# Designing a nanobody against a bacterial Fic protein

The target is the bacterial cell filamentation protein Fic, possibly a single domain of it: MRIEDETVWLTQAQMVDLFGRERTVITKHINNIFKEKELVEKSNVHFLHTPISDKPVKFYSLDVIISVGYRVKSQRGTQFRIWANSILKVTY

The starting binder is a nanobody of 116 residues: QVQLQESGGGLVQPGGSLRLSCAASGDISDIFALGWYRQSPGKQRELVATIFSGGGTLHVYSVKGRFTISRENAKNAWYLQMNSLKPEDTGVYYCHALDDNGRFSWGQGTQVTVSS

In silico complex, binder last:
Amino acid sequence: MRIEDETVWLTQAQMVDLFGRERTVITKHINNIFKEKELVEKSNVHFLHTPISDKPVKFYSLDVIISVGYRVKSQRGTQFRIWANSILKVTY
Amino acid sequence: QVQLQESGGGLVQPGGSLRLSCAASGDISDIFALGWYRQSPGKQRELVATIFSGGGTLHVYSVKGRFTISRENAKNAWYLQMNSLKPEDTGVYYCHALDDNGRFSWGQGTQVTVSS
């Protein structure tokens, strides 16, 4: 069971920072995750209004972030997967 | 393997501020991620904020705008600045790190009590 207030959600820009890869690479992986039906966009994308923007900001679920981490050919992607698993273990 | 020690906890009134520190020592290698976690009485330990080696940060929604995770440029200390503290923030705060070699470390914890 996922806990709504404790679920990690990131913007695309935050994923760029996290994985240390180009925005175009991150965008491609996100698009492919949904195109390939690995994850369902409707349940893994959240829109929030922020004081800074006139438009809602798109946030991606932890599942999307982990899946991007598997597709990114980098040590940061691997280490993020290990870190994400640790969050799940701690919450038990 | 890195060794972590928290400090800066204490008793504070609602609306007050504290700054927690996490100091790393021992077999220091590059830290991929450091998270601050807290455990309130009767609850599970929960993530509060994370900072990654690339500088990216995230905060859980309940503390966004009030807490800020940061890293000192010297690489061996991390902080959690806690502002506008509420009684609900009471708990033991831990730092937890993953190094670039896939090894985890926990600190021993520091008590934060928000009470009038």

Positions run sequentially along each chain, without antibody-specific numbering. All structures and outcomes come from computational prediction, so real binding may differ.

The site is largely helical. At the start, binder F32 in CDR1 lies against target R76, Q79 and F80. Binder A33, T50, F52 and L98 gather around target W83, while in CDR3 the backbone of binder D100 hydrogen bonds to target Q75 and Q79. All mutations are in the binder.

## Trial 1

For G to R at position 56 with L to I at position 98, the predicted effect on binding is unfavorable. Binder G56 in CDR2 has no lasting contact, while L98 in CDR3 rests against target I82 and W83. The variant cannot be placed reliably. Isoleucine branches closer to the backbone and may fit poorly, but the bulky arginine could also be responsible.

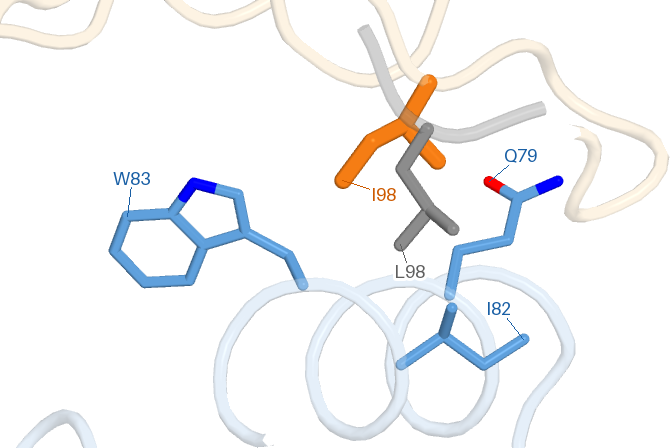
L to I at position 98 beside target Q79, I82 and W83, with the old side chain gray, the new one orange and target residues blue. Throughout, dashed lines are the polar contacts of just the one model drawn; the description keeps to bonds found in a majority of the models.

## Trial 2

With A to I at position 33 and F to N at position 52, the binder is predicted to bind more weakly than the starting design. Binder A33 touches target W83, and F52 in CDR2 covers target L18, F80 and W83. No dependable pose remains. A small polar amide is plausibly a poor partner for that hydrophobic patch.

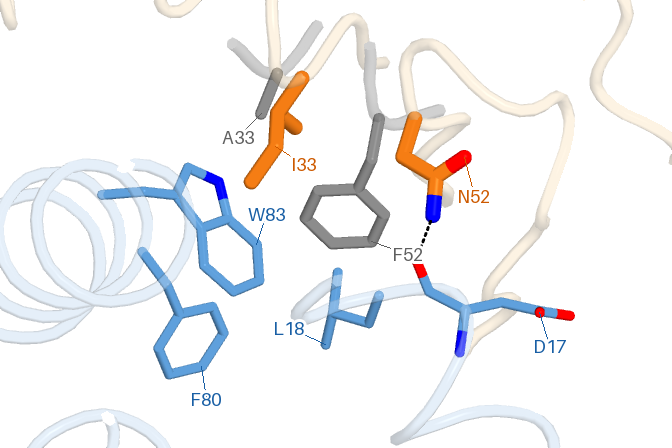
F to N at position 52 and A to I at position 33, with target D17, L18, F80 and W83.

## Trial 3

Changing F to L at position 52 and F to D at position 104 reduces predicted binding. Binder F104 in CDR3 originally leans on target I82 and S86, and the variant's placement is uncertain. Leucine keeps position 52 hydrophobic, whereas aspartate brings a charge toward target I82, a possible cost.

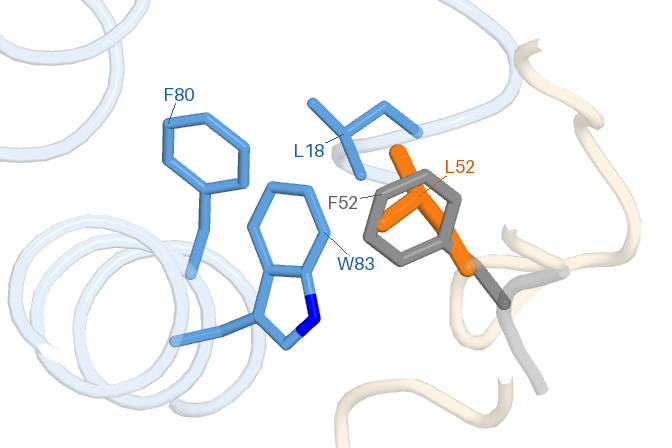
F to L at position 52 near target L18, F80 and W83, with the variant overlaid on the earlier pose.

## Trial 4

The predicted verdict on F to L at position 52 with L to I at position 98 is unfavorable. Both original side chains touch target W83, and the variant finds no reliable position. Even conservative mutations may disturb packing when they reshape two sides of one contact.

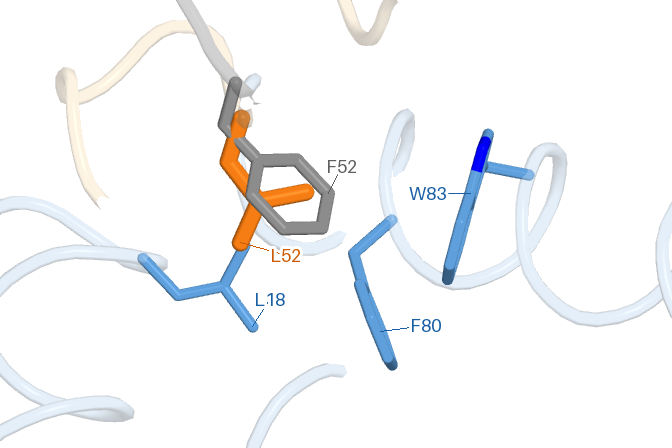
F to L at position 52, superimposed on the earlier pose beside target L18, F80 and W83.

## Trial 5

A binder with T to M at position 50 and L to V at position 98 is expected to bind more weakly. Again both positions border target W83, and the pose becomes uncertain. Valine, like isoleucine, branches early, which may be awkward at position 98, though neither is tested alone.

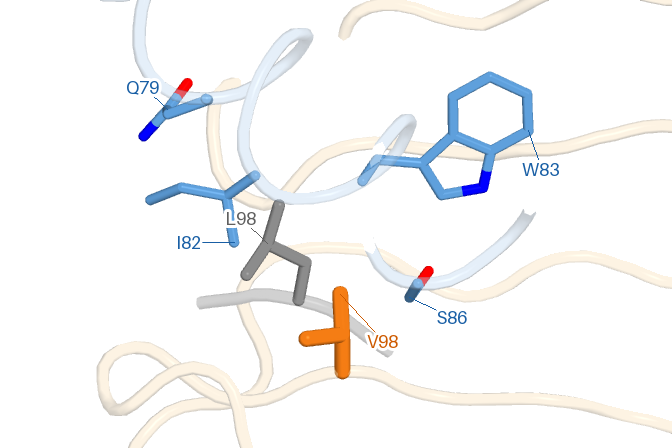
L to V at position 98, with target Q79, I82, W83 and S86.

## Trial 6

Changing F to W at position 32 and F to L at position 52 lowers predicted binding. Both phenylalanines touch target F80, and no trustworthy arrangement emerges once they are replaced. The larger tryptophan may crowd target R76 and Q79. The starting design remains the best design so far.

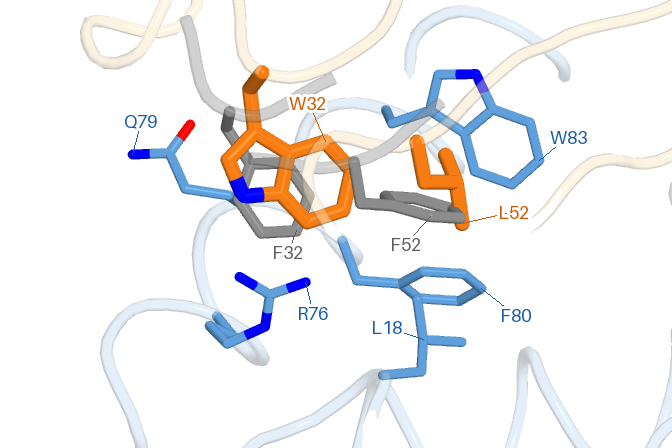
F to W at position 32 and F to L at position 52, with target L18, R76, Q79, F80 and W83.

## Trial 7

For G to M at position 56 with L to H at position 98, the prediction is strongly favorable. Where glycine had no steady partner, binder M56 reaches the hydrophobic target residues V8, L10, L18 and I65. Binder H98 keeps the contacts with target I82 and W83 and adds a hydrogen bond to target Q79, since its ring can both pack and bond.

These gains seem to outweigh binder A33 leaving target W83 and binder F52 leaving target F80. Both mutations are carried forward, and their shares of the benefit cannot be separated.

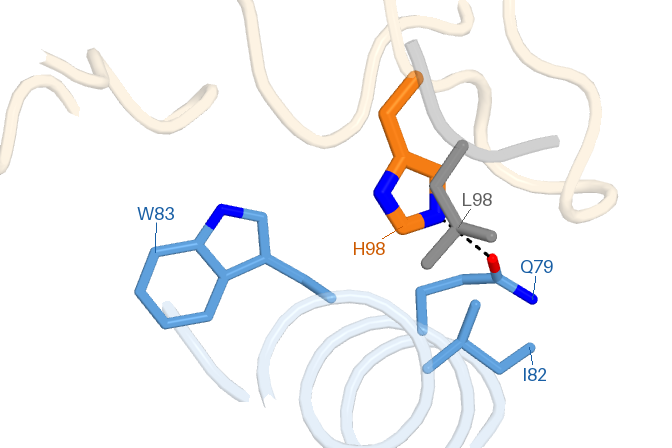
L to H at position 98, with target Q79, I82 and W83.

## Trial 8

With F to L at position 52 and D to L at position 100, predicted binding is weaker than for the best design so far. Binder L52 regains target F80, but M56 loses target L18, which F32 now touches. Binder L100 keeps the backbone hydrogen bonds but replaces a salt bridge to target R76 with packing against target Q75 and R76. That trade may not pay in this setting.

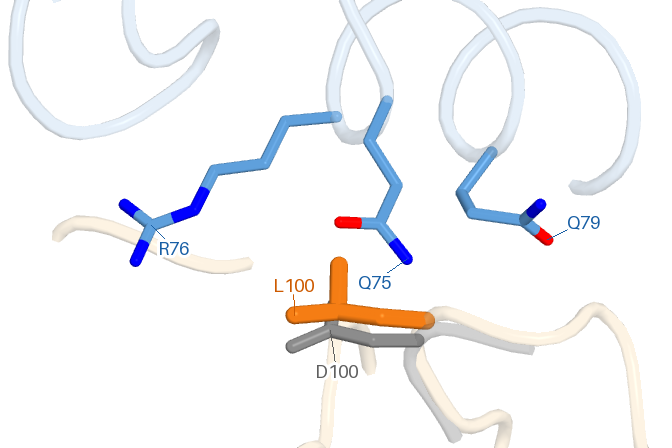
D to L at position 100, with target Q75, R76 and Q79.

## Trial 9

Changing T to Y at position 50 and D to L at position 100 reduces predicted binding. Despite its size, binder Y50 reaches only target W83, as threonine did. The salt bridge to target R76 is lost again. Binder F32 gains target L18 and F52 gains target F80, apparently without compensating.

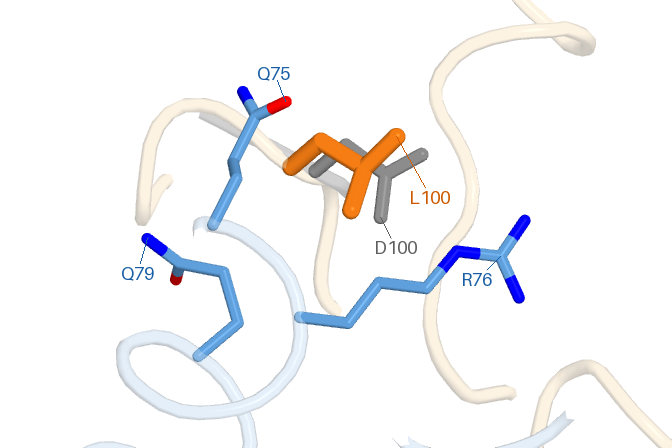
D to L at position 100 beside target Q75, R76 and Q79.

## Trial 10

The predicted effect of F to Y at position 52 with D to Q at position 99 is strongly unfavorable. Binder F52 sits against target L18 and W83, while D99 only grazes target Q79. The variant has no reliable pose. The tyrosine hydroxyl may suit the hydrophobic patch poorly, or D99 may help shape CDR3.

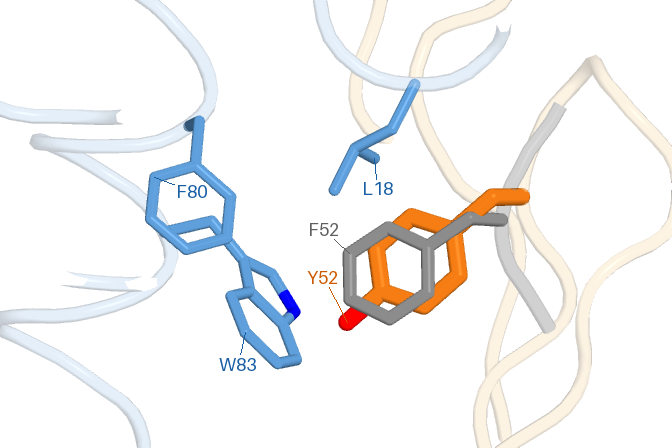
F to Y at position 52, with target L18, F80 and W83.

## Trial 11

A binder with D to E at position 100 and F to M at position 104 is predicted to bind more weakly. Binder E100 preserves both the backbone hydrogen bonds and the salt bridge to target R76. However, M104 only brushes target I82 and S86, so losing the ring's packing is the likelier cost.

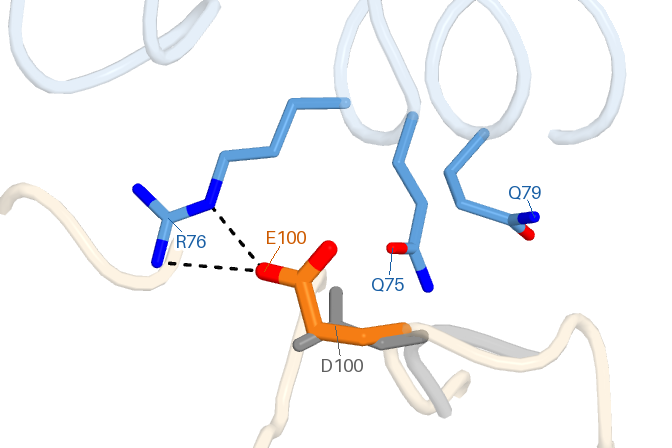
D to E at position 100, with target Q75, R76 and Q79.

## Trial 12

Combining T to Y at position 50, F to L at position 52, L to I at position 58 and D to L at position 100 improves predicted binding. Binder Y50 now spans target W83 and I87, and L52 covers target L18, F80 and W83. Binder I58 keeps target I3 and W83 but gives up V8, and L100 again trades the salt bridge for packing. Elsewhere, binder F32 takes over target L18 from M56, and F104 loosens from target I82.

All four mutations are carried forward. Three already appeared in unfavorable pairs, which suggests that their value depends on their neighbors. No variant isolates I58, so it cannot take the credit.

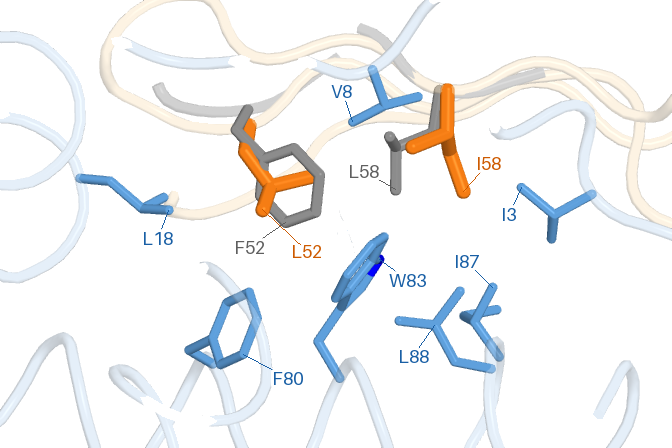
L to I at position 58 and F to L at position 52, with target I3, V8, L18, F80, W83, I87 and L88.

## Trial 13

For Y to L at position 50 with D to N at position 99, the prediction is strongly unfavorable. The pose becomes unreliable. Leucine may be too small to span target W83 and I87 as tyrosine does. Binder D99 hardly meets the target, but this is the second large setback involving its replacement.

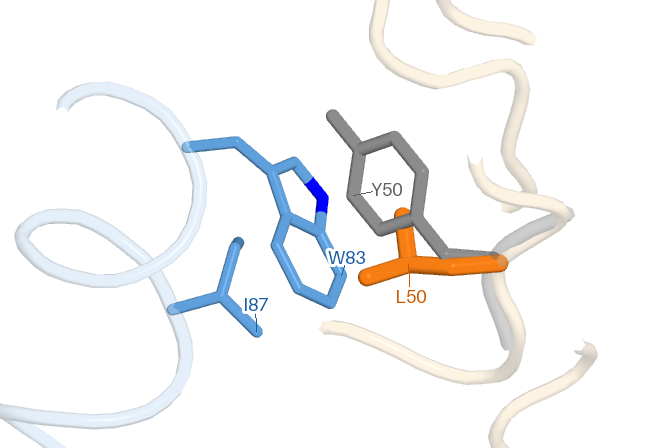
Y to L at position 50 near target W83 and I87, with the variant laid over the earlier pose.

## Trial 14

With H to K at position 59 and F to Y at position 104, the binder is expected to bind more weakly. Binder K59 retains the backbone-to-backbone hydrogen bond with target E4, and Y104 only skims target I82, as F104 does at this stage. Binder K64 gains a salt bridge to target E4, but M56 loses target I65 and Y61 loses its packing with target E4. The lost packing may outweigh the new charge pair.

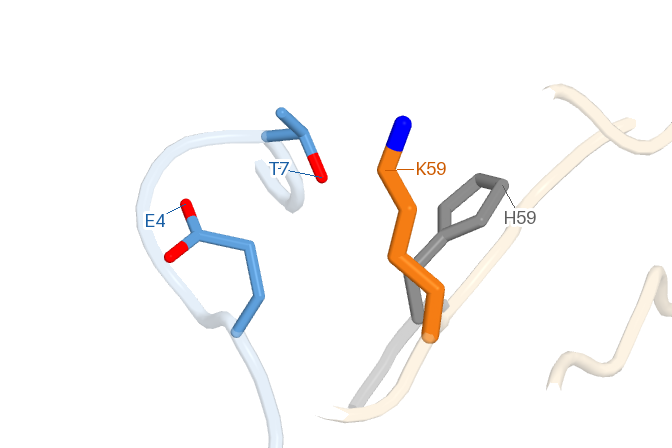
H to K at position 59, with target E4 and T7.

## Trial 15

Changing F to M at position 32, G to A at position 54, N to T at position 101 and F to L at position 104 sharply reduces predicted binding. The variant cannot be positioned dependably. Binder F32 has broad contact with target L18, R76, Q79 and F80, whereas the other three positions touch only lightly. Losing its ring is a plausible cause, though loop shape may also change.

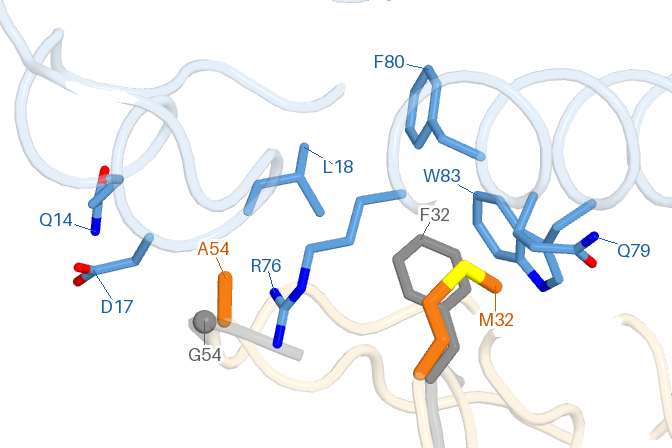
F to M at position 32 and G to A at position 54, with target Q14, D17, L18, R76, Q79, F80 and W83.

## Trial 16

The predicted verdict on L to M at position 34 with S to T at position 53 is favorable. Position 34 in CDR1 has no lasting target contact before or after. Position 53 in CDR2 exchanges a hydrogen bond to target R76 for contact with target L18, which suits threonine's extra methyl group.

Binder F32 also gains target W83, I58 gains target L88, and F104 returns to target I82. This suggests a snugger overall fit, to which either mutation could contribute. Both are carried forward.

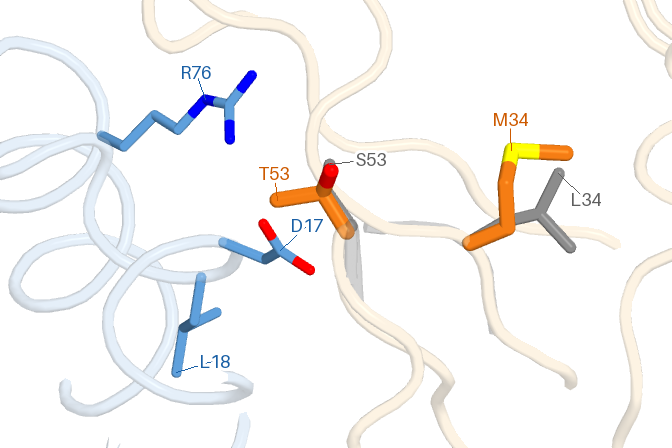
S to T at position 53 and L to M at position 34, with target D17, L18 and R76.

## Trial 17

A binder with F to V at position 32 and D to S at position 99 is predicted to bind far more weakly. No convincing pose survives. Valine is probably too short to cover the stretch from target L18 to W83, and the replacement of binder D99 is again a possible contributor.

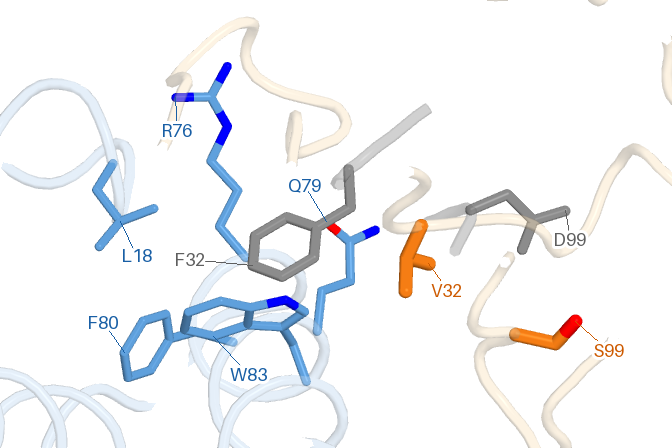
F to V at position 32 and D to S at position 99, with target L18, R76, Q79, F80 and W83.

## Trial 18

Combining L to W at position 52, H to L at position 59, H to W at position 98 and F to Y at position 104 greatly lowers predicted binding. Binder W52 keeps leucine's partners, and W98 still hydrogen bonds to target Q79. However, binder L59 loses the backbone bond to target E4, and Y104 leaves target I82, S86 and I87.

Binder L100 gains target R76, but F32, L47 and Y50 lose target W83, M1 and I87, respectively. The larger rings may be pushing the surrounding interface apart.

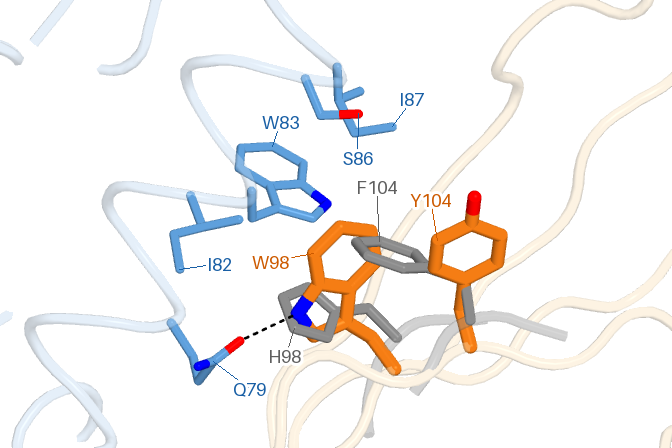
H to W at position 98 and F to Y at position 104, with target Q79, I82, W83, S86 and I87.

## Trial 19

For L to Y at position 52 with L to Q at position 100, the prediction is strongly unfavorable. Both mutations add polar groups, one by target L18, F80 and W83 and the other by target Q75. The pose is again uncertain. As in trial 10, tyrosine at position 52 is a suspect, but is not isolated.

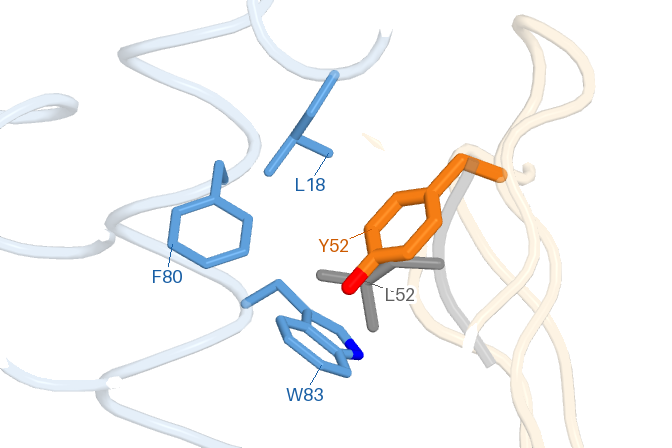
L to Y at position 52, with target L18, F80 and W83.

## What this target wants from a binder

The best design overall comes from trial 16 and carries the mutations of trials 7, 12 and 16. It has a confidently modelled interface and is predicted to bind far better than the start.

Its sequence is: QVQLQESGGGLVQPGGSLRLSCAASGDISDIFAMGWYRQSPGKQRELVAYILTGGMTIHVYSVKGRFTISRENAKNAWYLQMNSLKPEDTGVYYCHAHDLNGRFSWGQGTQVTVSS

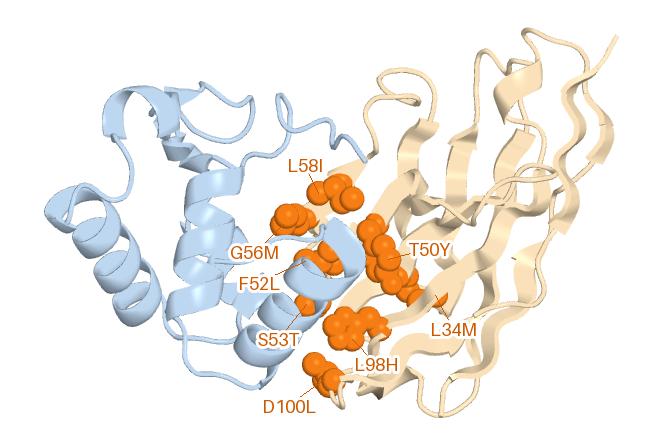
The whole final complex, with the target pale blue, the binder pale orange and side chains that differ from the start as orange spheres.

The predictions favor close, mostly hydrophobic packing around target W83, supplied by binder F32, Y50, L52, I58 and H98. They favor rings at positions 32 and 50, medium aliphatic side chains at 52 and 58, and at 98 a compact ring that also hydrogen bonds to target Q79. Around this core, binder M56 reaches target V8, L10 and I65, T53 meets target L18, and F104 covers target I82, S86 and I87.

Backbone hydrogen bonds secure the edges. Binder H59 and Y61 pair with target E4 and R2, while binder L100 bonds to target Q75 and Q79, and G102 to target Q79. A salt bridge from position 100 to target R76 appears dispensable when the surrounding packing is suitable.

The predictions disfavor replacing binder F32, D99 or F104, putting polar or oversized side chains at position 52, and using isoleucine, valine or tryptophan at position 98. Since every trial changes several residues, these preferences are inferences from combinations.